# Fitting a minibinder to a STAS domain

How does a small protein grip a surface that is partly greasy and partly polar? This site, on a STAS domain-containing protein from Glaciecola, mixes hydrocarbon side chains with charges, hydroxyls and amides. A binder has to cover the nonpolar patches without crowding them or leaving buried polar groups unpaired.

Target sequence: MKPNPILKLPAELTISEVSEFKSEFIAYIDDNEEIILDGSEVNRIDTVGIQLLLSALMYVSKQKKSYIWHTPSSIIYQSVKQLGMKGFSF

Starting design, a 93-residue minibinder: MKTIEELFKEAIDKAKDPELRKKMKEFAEEYIKKVKKEIKKQGVDEKAFAKAFGINKDIAYELAKPPTIEEFEMRKRLFRASLPELLEYVKSQ

Co-folded model of the target and the binder:
């Protein structure tokens, strides 16, 4: 039996949610060789949420893993673009 | 409860690269000054702000400790961008 390889991002990823989701994100990254993200439900993110996302993607890279988006999020893409962040795939 | 100064010190003390430590110290000095000015201007409780800042800092540093210099440059931009959101969050408490 294989674990579900897809991590679904929460609908809201702001300072109120990031502490709990960080733990889930870290556990998922630690437990899987393939990092597959689902952004389909994301409807609100702040810069603290972007901080978590980018820090987690750096963590993936530091573990010598890669990631893909099963379903990207236009809200995240636009937020990252507005902040001028580079080196990440959305 | 830790102060903003103590939170920055913890992160700086973990950095092994002297160039990174210098950059972190310079940013901390700049950021703390700006925060204290904004807190005073807006009437925000400093202890409440430090708690909210601690959440953001822990997220930024827990996953990729210590950061590379390139990662730190990006983190500076995120800390600066998040300041209005943190102030608003504290006021909404």
């Amino acid at each position: 039996m294989k674990p579900n390889p897809i991590l679904k991002l929460p609908a809201e990823l702001t300072i109120s949610e990031v502490s709990e989701f960080k733990s889930e994100f870290i556990a998922y990254i630690d437990d899987n060789e393939e990092i597959i993200l689902d952004g389909s439900e994301v409807n609100r993110i702040d810069t603290v949420g972007i901080q978590l996302l980018l820090s987690a993607l750096m963590y993936v890279s530091k573990q010598k893993k890669s990631y893909i988006w099963h379903t990207p999020s236009s809200i995240i893409y636009q937020s990252v673009k507005q902040l001028g962040m580079k080196g990440f795939s959305f | 409860m830790k102060t903003i100064e103590e939170l920055f010190k913890e992160a700086i003390d973990k950095a092994k690269d002297p160039e990174l430590r210098k950059k972190m110290k310079e940013f901390a000095e700049e950021y703390i000054k700006k925060v204290k000015k904004e807190i005073k201007k807006q009437g925000v409780d400093e202890k409440a702000f430090a708690k909210a800042f601690g959440i953001n800092k822990d997220i930024a540093y827990e996953l990729a400790k210590p950061p590379t210099i390139e990662e730190f440059e990006m983190r500076k931009r995120l800390f600066r961008a998040s300041l209005p959101e943190l102030l608003e969050y504290v006021k909404s408490q």

None of these binders has been made or tested, so every structure and outcome is a computed prediction. Each trial mutates the best design so far and is compared with it. Residues belong to the binder unless marked as the target's.

## Trial 1: methionine in place of Leu86, glutamine in place of Tyr89

Both sit in helix 4. Leu86 grazes the target's Ile15 and Val48, and Tyr89 rests against that same isoleucine. Is this variant an improvement or a regression?

Prediction: A regression. Gln89 hydrogen-bonds to the target's Asp46 and Thr47, and Met86 brushes that threonine. Neither reaches target Ile15, so the new bonds may not repay the lost nonpolar cover.

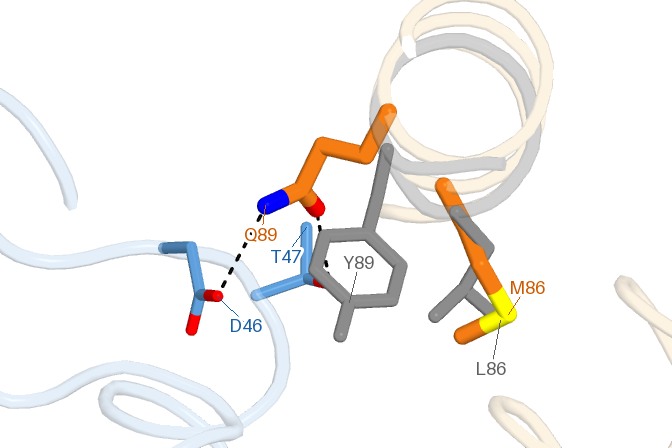
Gln89 and Met86 near target Asp46 and Thr47, with the old binder overlaid on the new pose (old side chains gray, new ones orange, target residues blue). Dashes in these pictures mark polar contacts in a single prediction; the text follows the consensus of the predictions, so the two can differ.

## Trial 2: isoleucine in place of Ala64, alanine in place of Ser82

Ala64, in a loop, just reaches the target's Lys62. Ser82, in helix 4, skims the target's Thr47 and Val48. Is this variant worse at binding?

Prediction: No, it is better, and both mutations carry forward. Ile64 lies against the target's Met58, Tyr59 and Lys62, while Ala82 settles on target Thr47. The added nonpolar contact plausibly outweighs the hydrogen bond Arg75 loses to target Ser55, though neither mutation can take the credit alone.

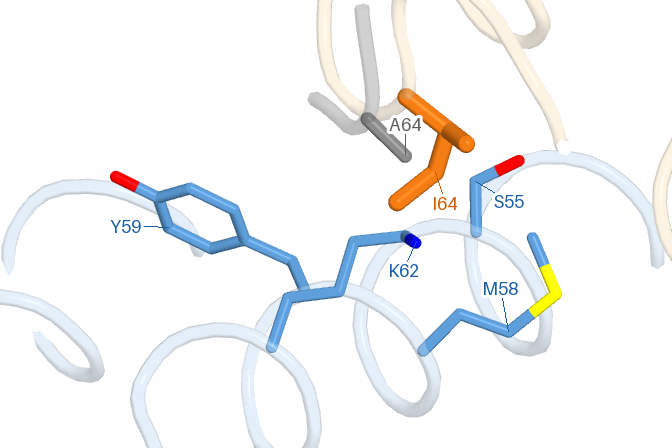
Isoleucine in place of Ala64, with target Ser55, Met58, Tyr59 and Lys62.

## Trial 3: isoleucine in place of Ala81, serine in place of Ala82

In helix 4, Ala81 lightly touches the target's Thr47 and Leu83, and Ala82 sits against that threonine. Should we expect the binder to improve?

Prediction: No, expect a steep decline. No trustworthy pose emerges, so the cause is uncertain. Serine undoes an earlier mutation, and a rigid, branched isoleucine may fit poorly next door.

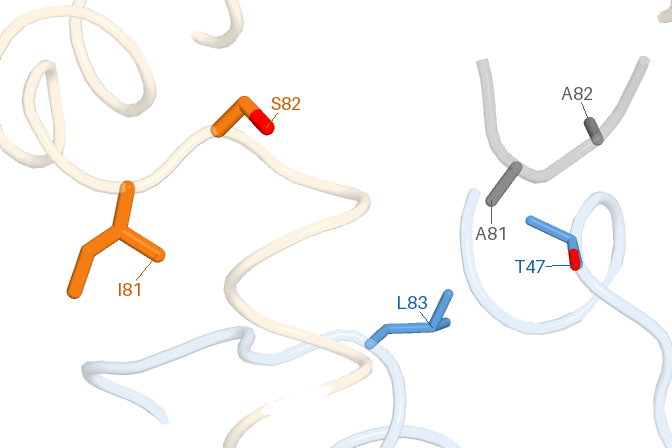
Ile81 and Ser82 overlaid on the earlier design's pose, near target Thr47 and Leu83.

## Trial 4: phenylalanine in place of Ile64, arginine in place of Phe79

The loop's Ile64 contacts the target's Met58, Tyr59 and Lys62. Phe79, in helix 4, hardly meets target Gln51. Is this pair bad news for binding?

Prediction: Yes, binding suffers badly. Phe64 misses target Tyr59, and Glu71 loses its salt bridge to target Lys62. Arg79 stays marginal to the interface, so any harm it does may come through the binder's own fold.

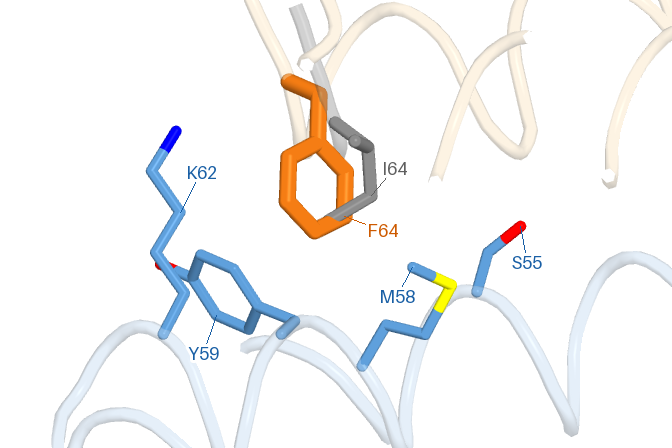
Phenylalanine in place of Ile64, with target Ser55, Met58, Tyr59 and Lys62.

## Trial 5: isoleucine in place of Leu78, alanine in place of Leu86

Along helix 4, Leu78 lies against the target's Gln51 and Met85, while Leu86 grazes the target's Ile15 and Val48. Does binding advance or regress?

Prediction: It regresses. Ile78 keeps both partners, but Ala86 makes no lasting contact. Shortening that side chain may leave a gap, and isoleucine's branch near the backbone may suit the helix less well.

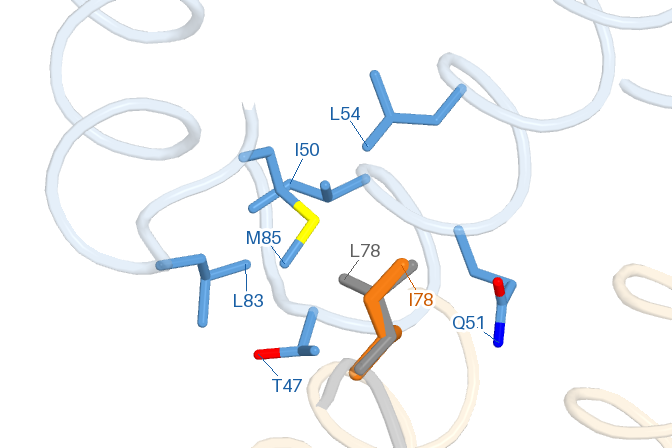
Isoleucine in place of Leu78, among target residues including Gln51 and Met85.

## Trial 6: lysine in place of Glu71, valine in place of Glu85

Both glutamates belong to helix 4. Glu71 touches target Met58 and forms a salt bridge with target Lys62. Glu85 hydrogen-bonds to the side chain and backbone of target Thr47, close to the like charge of target Asp46. Does this variant bind less well?

Prediction: Yes, far less well, and its pose is unreliable. Chemistry suggests two costs: Lys71 would face another positive charge, and valine's side chain cannot form hydrogen bonds.

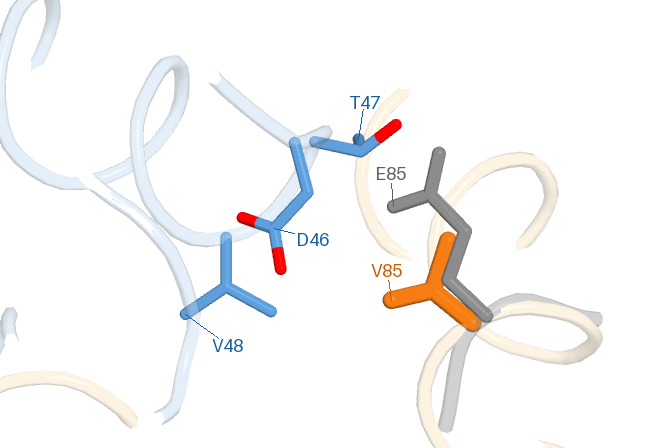
Valine in place of Glu85, overlaid on the earlier design's pose near target Asp46, Thr47 and Val48.

## Trial 7: phenylalanine in place of Leu63, arginine in place of Leu86

Leu63, in helix 3, nestles among the target's Ile26, Ser55, Ala56 and Tyr59. Leu86 borders the target's Ile15 and Val48. Would these mutations improve the binder?

Prediction: No, expect a large decline. Phe63 keeps those partners and adds target Leu52, and Arg86 presses on target Ile15. Contacts alone do not explain the loss, though a charge at position 86 may be costly in nonpolar surroundings.

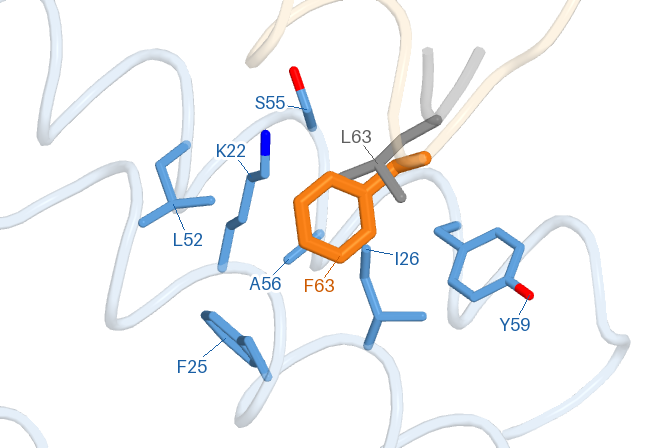
Phenylalanine in place of Leu63, among target residues including Ile26, Leu52 and Tyr59.

## Trial 8: phenylalanine in place of Ala52, tyrosine in place of Glu71

Ala52, in helix 3, just brushes target Ile15. Glu71 meets the target's Met58 and pairs with its Lys62. Are two aromatic rings bad news here?

Prediction: Yes, binding falls sharply. The model cannot place this binder with confidence. Tyrosine would forfeit the salt bridge, and phenylalanine may need more room than alanine leaves.

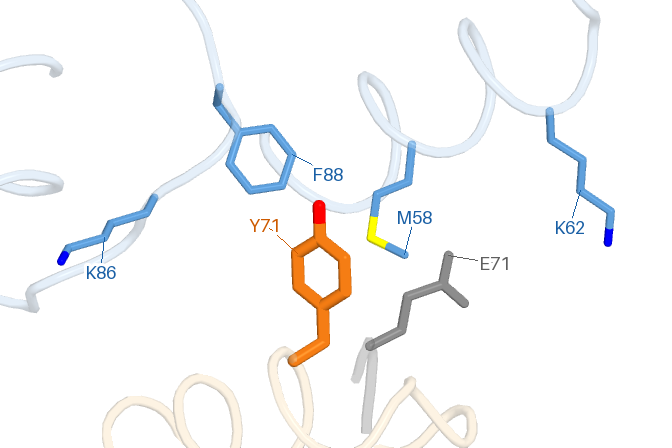
Tyrosine in place of Glu71, with target Met58, Lys62, Lys86 and Phe88.

## Trial 9: phenylalanine in place of Ile64, threonine in place of Phe79

Ile64 again starts against the target's Met58, Tyr59 and Lys62, with Phe79 at the fringe of target Gln51. Is this an improvement or a regression?

Prediction: A regression. Phe64 trades target Tyr59 for target Ser55, and Thr79 remains peripheral. Only position 79 differs from trial 4, so the milder loss suggests that threonine is tolerated better than arginine there.

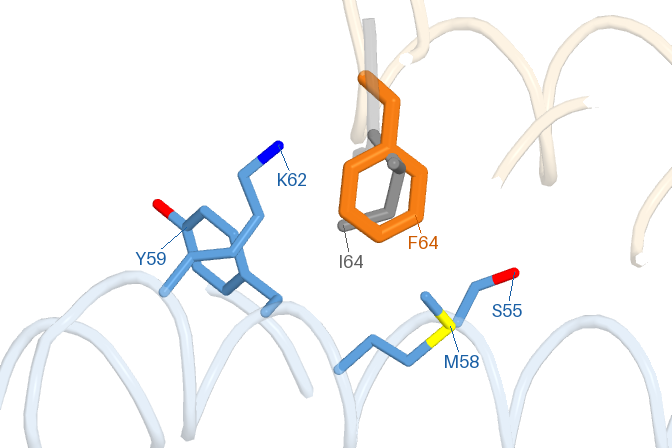
Phenylalanine in place of Ile64, beside target Ser55, Met58, Tyr59 and Lys62.

## Trial 10: tyrosine in place of Ile59, leucine in place of Ala82

Ile59, in helix 3, fits against the target's Val18, Gln51 and Leu52. Ala82 rests on target Thr47. Is the variant a worse binder?

Prediction: Yes, much worse. Tyr59 leaves the target's Gln51 and Leu52 for its Ser19 and Lys22, hydrogen-bonding to the serine's backbone. Leu82 adds target Val48. Both larger side chains find partners, but they may disturb a snug fit.

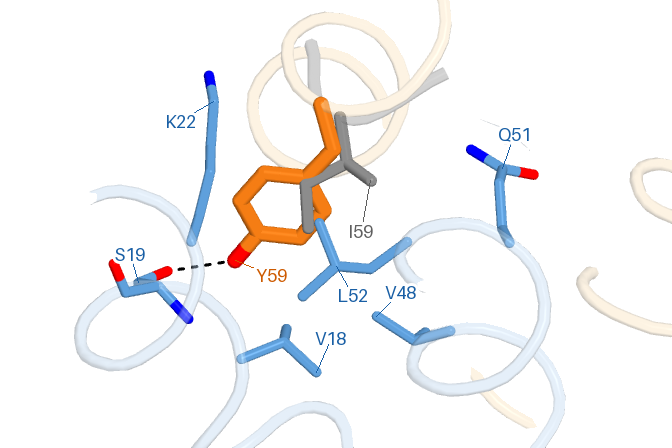
Tyrosine in place of Ile59, with target Val18, Ser19, Lys22, Val48, Gln51 and Leu52.

## Trial 11: aspartate in place of Glu62, leucine in place of Ala82

Glu62, in helix 3, forms a salt bridge with target Lys22, and Ala82 contacts target Thr47. Should we expect better binding?

Prediction: No, expect a large drop. Asp62 preserves the bridge, and Leu82 touches the target's Thr47 and Val48. However, Asn56 loses that valine and Leu63 loses target Ala56, as might happen if leucine wedged the surfaces apart.

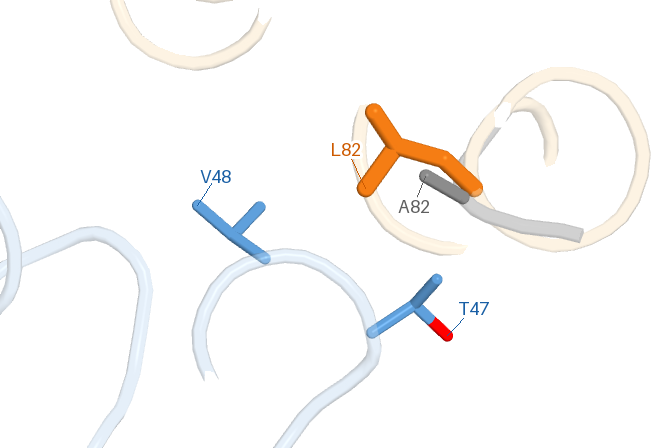
Leucine in place of Ala82, with target Thr47 and Val48.

## Trial 12: tyrosine in place of Glu71, leucine in place of Ala82

Within helix 4, Glu71 engages the target's Met58 and Lys62, and Ala82 its Thr47. Does this combination spell trouble?

Prediction: Yes, binding suffers greatly. Tyr71 keeps the methionine and hydrogen-bonds to target Ser55, but gives up the salt bridge. Leu82 stays on the threonine. It has now accompanied large losses with three different partners, which suggests that this position needs something small.

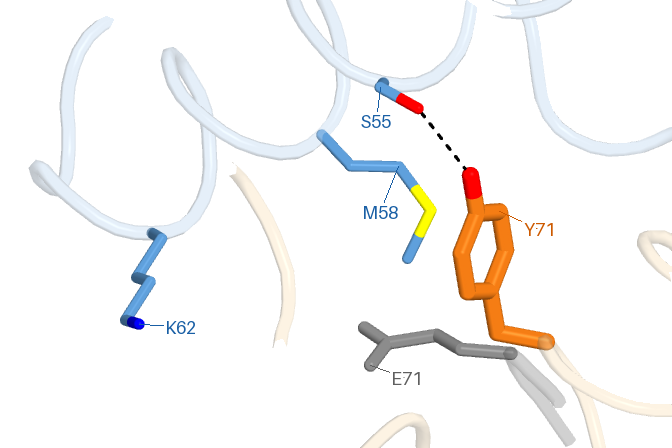
Tyrosine in place of Glu71, with target Ser55, Met58 and Lys62.

## Trial 13: glutamine in place of Asn56, phenylalanine in place of Leu63

In helix 3, Asn56 touches target Val48 and hydrogen-bonds to target Gln51. Leu63 contacts the target's Ile26, Ser55, Ala56 and Tyr59. Is the result a step forward or back?

Prediction: A step forward, and both mutations are kept. The longer Gln56 retains its contacts and now also lies against target Gln51. Phe63 adds the target's Lys22 and Leu52, apparently filling its hollow more fully. The same ring appeared in trial 7, which points to Arg86 as the likelier liability there.

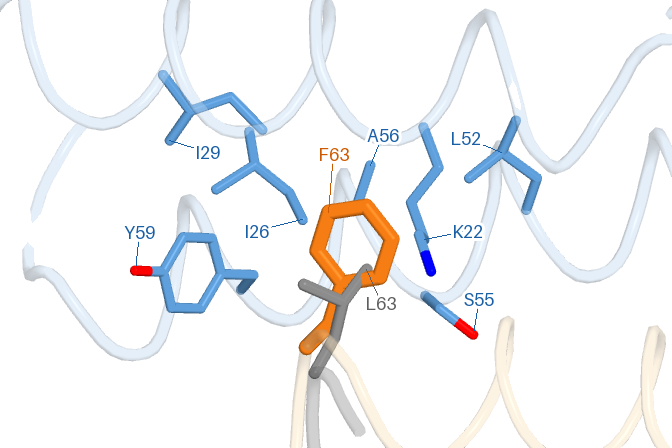
Phenylalanine in place of Leu63, among target residues including Lys22, Ile26, Leu52 and Tyr59.

## Trial 14: tyrosine in place of Ile59, glutamine in place of Ala60

Ile59 now meets the target's Val18, Lys22, Gln51 and Leu52. Its helix 3 neighbor Ala60 also rests on that glutamine. Is binding weaker with these mutations?

Prediction: Yes, far weaker. Tyr59 forms hydrogen bonds with the target's Ser19 and Ser55 but again leaves target Gln51, which Gln60 still touches. As in trial 10, new hydrogen bonds may not compensate for a poorer shape.

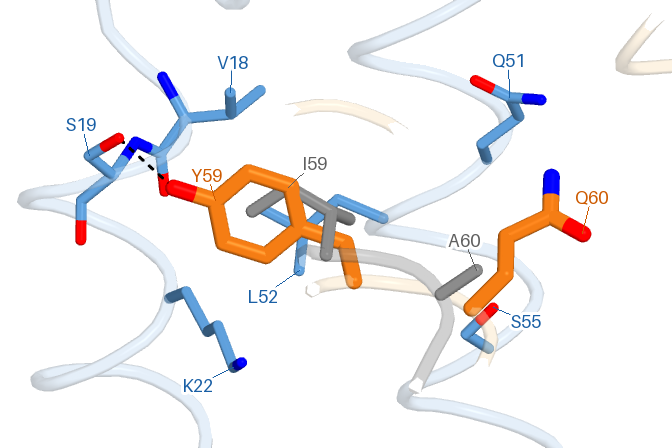
Tyr59 and Gln60 among target residues including Ser19, Gln51 and Ser55.

## Trial 15: glutamine in place of Glu62, glutamine in place of Ala81

Glu62 lies along the target's Lys22 and Ile26, pairing its charge with the lysine. Ala81 skims the target's Thr47 and Leu83. Should the binder improve?

Prediction: No, expect no meaningful change, so neither mutation is kept. Gln62 holds both partners without the salt bridge. Gln81 leans on target Leu83, while Arg77 loses its bond to the backbone of target Gly84. Either the bridge matters little or the effects cancel.

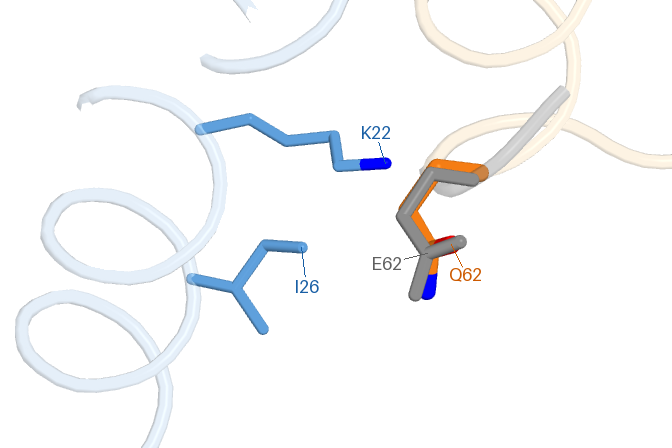
Glutamine in place of Glu62, with target Lys22 and Ile26.

## Trial 16: glycine in place of Ala81, arginine in place of Glu85

Ala81 sits lightly by the target's Thr47 and Leu83. Glu85 hydrogen-bonds to that threonine, near the negative target Asp46. Is this pair bad news?

Prediction: Yes, binding drops steeply. Arg85 gains a salt bridge to the aspartate, but it abandons the threonine and approaches the positive target Arg44. The lost hydrogen bonds probably matter. Gly81, which only grazes the threonine, may also loosen helix 4.

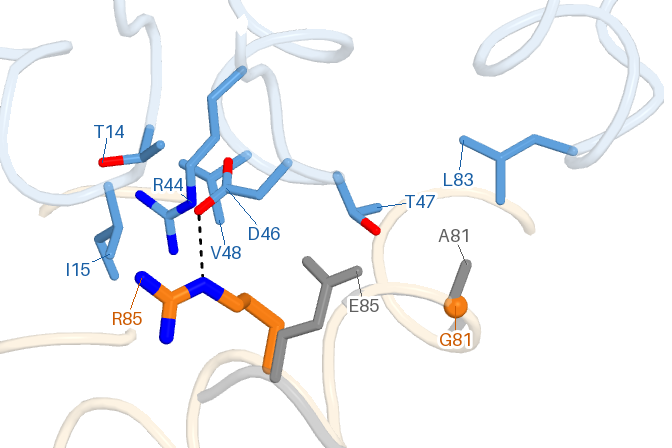
Arg85 and Gly81 among target residues including Arg44, Asp46 and Thr47.

## Trial 17: leucine in place of Lys57, tyrosine in place of Phe79

Lys57, in helix 3, has no lasting contact with the target, and Phe79 only brushes target Gln51. Is this variant an improvement or a regression?

Prediction: An improvement, and both mutations carry forward. Neither gains a target contact, and Glu71 slips off target Met58, so the interface does not explain the result. Better packing within the binder is one possibility.

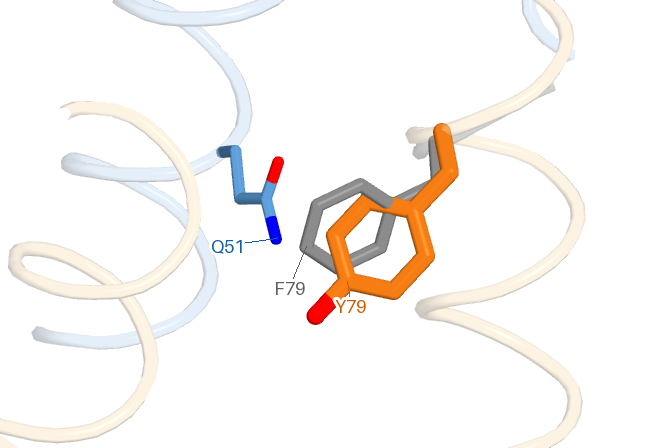
Tyrosine in place of Phe79, near target Gln51.

## Trial 18: alanine in place of Glu71, serine in place of Ala81

Glu71 still holds its salt bridge with target Lys62, and Ala81 grazes the target's Thr47 and Leu83. Is this variant worse at binding?

Prediction: Yes, it is worse. Ser81 keeps the same faint contacts, while Ala71 merely brushes target Met58. Both the bridge and Ile64's contact with the lysine disappear. Every variant lacking Glu71 has declined, which suggests that its charge matters.

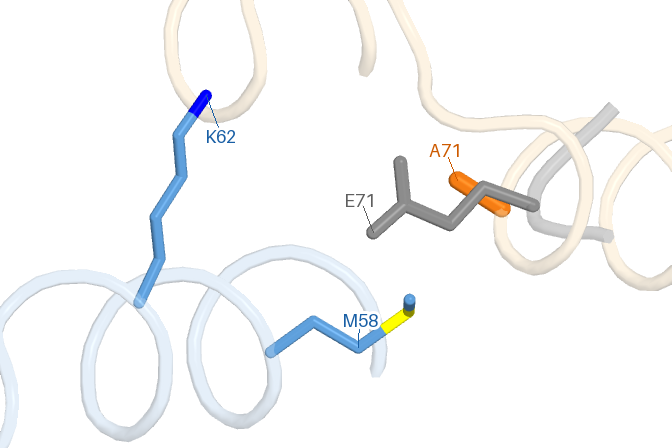
Alanine in place of Glu71, with target Met58 and Lys62.

## Trial 19: tyrosine in place of Phe63, leucine in place of Glu85

Phe63 fills the hollow lined by the target's Lys22, Ile26, Leu52, Ser55, Ala56 and Tyr59. Glu85 hydrogen-bonds to target Thr47. Should we expect an improvement?

Prediction: No, expect a large decline. Tyr63 bonds to the backbone of target Lys22 but loses target Ala56. Leu85 touches the target's Asp46 and Val48 and leaves the threonine. Losing those hydrogen bonds is a likely cause, since valine and arginine here also accompanied large drops.

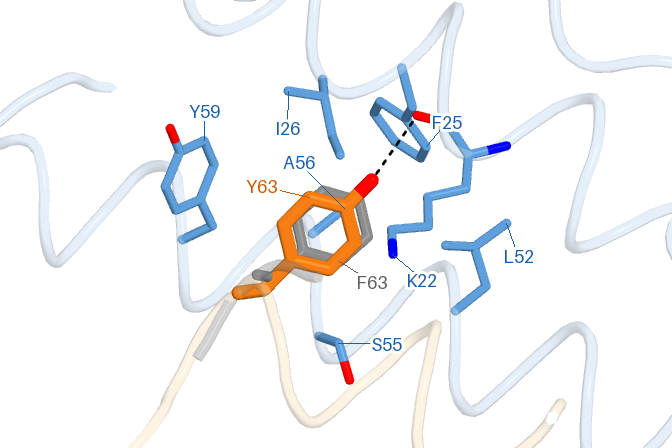
Tyrosine in place of Phe63, among target residues including Lys22, Ala56 and Tyr59.

## The resulting design

The best design overall comes from trial 17 and carries Gln56, Leu57, Phe63, Ile64, Tyr79 and Ala82. It is predicted to bind far better than the starting design, and its interface is modelled with confidence.

Final sequence: MKTIEELFKEAIDKAKDPELRKKMKEFAEEYIKKVKKEIKKQGVDEKAFAKAFGIQLDIAYEFIKPPTIEEFEMRKRLYRAALPELLEYVKSQ

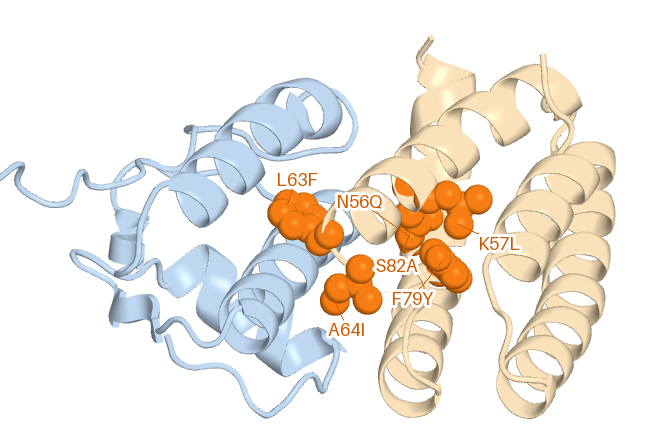
The final complex, with the target pale blue, the binder pale orange and side chains that differ from the start as orange spheres.

## What this target wants from a binder

Because the mutations came in pairs, preferences at single positions are inferences. Around helix 3, the predictions favor well-fitted nonpolar side chains: Ile59 against the target's Val18 and Leu52, Phe63 between its Ile26 and Tyr59, and the loop's Ile64 on its Met58 and Lys62. Gln56 adds a hydrogen bond to target Gln51.

Along helix 4, they favor keeping Glu71 paired with target Lys62 and Glu85 bonded to target Thr47, despite the nearby aspartate. Small Ala82 suits that threonine, and Tyr89 covers target Ile15. Met74, Arg77 and Leu78 gather around target Met85, although only the leucine was varied. Glu62's salt bridge looks more negotiable.

The predictions disfavor tyrosine at binder position 59, phenylalanine at 64, leucine at 82, and the tested replacements for either helix 4 glutamate. Peripheral positions deserve care too, with Leu86 and an aromatic ring at 79 favored despite their faint contacts. Above all, they favor a close fit that preserves the existing polar anchors, since a new hydrogen bond or salt bridge often comes with weaker predicted binding.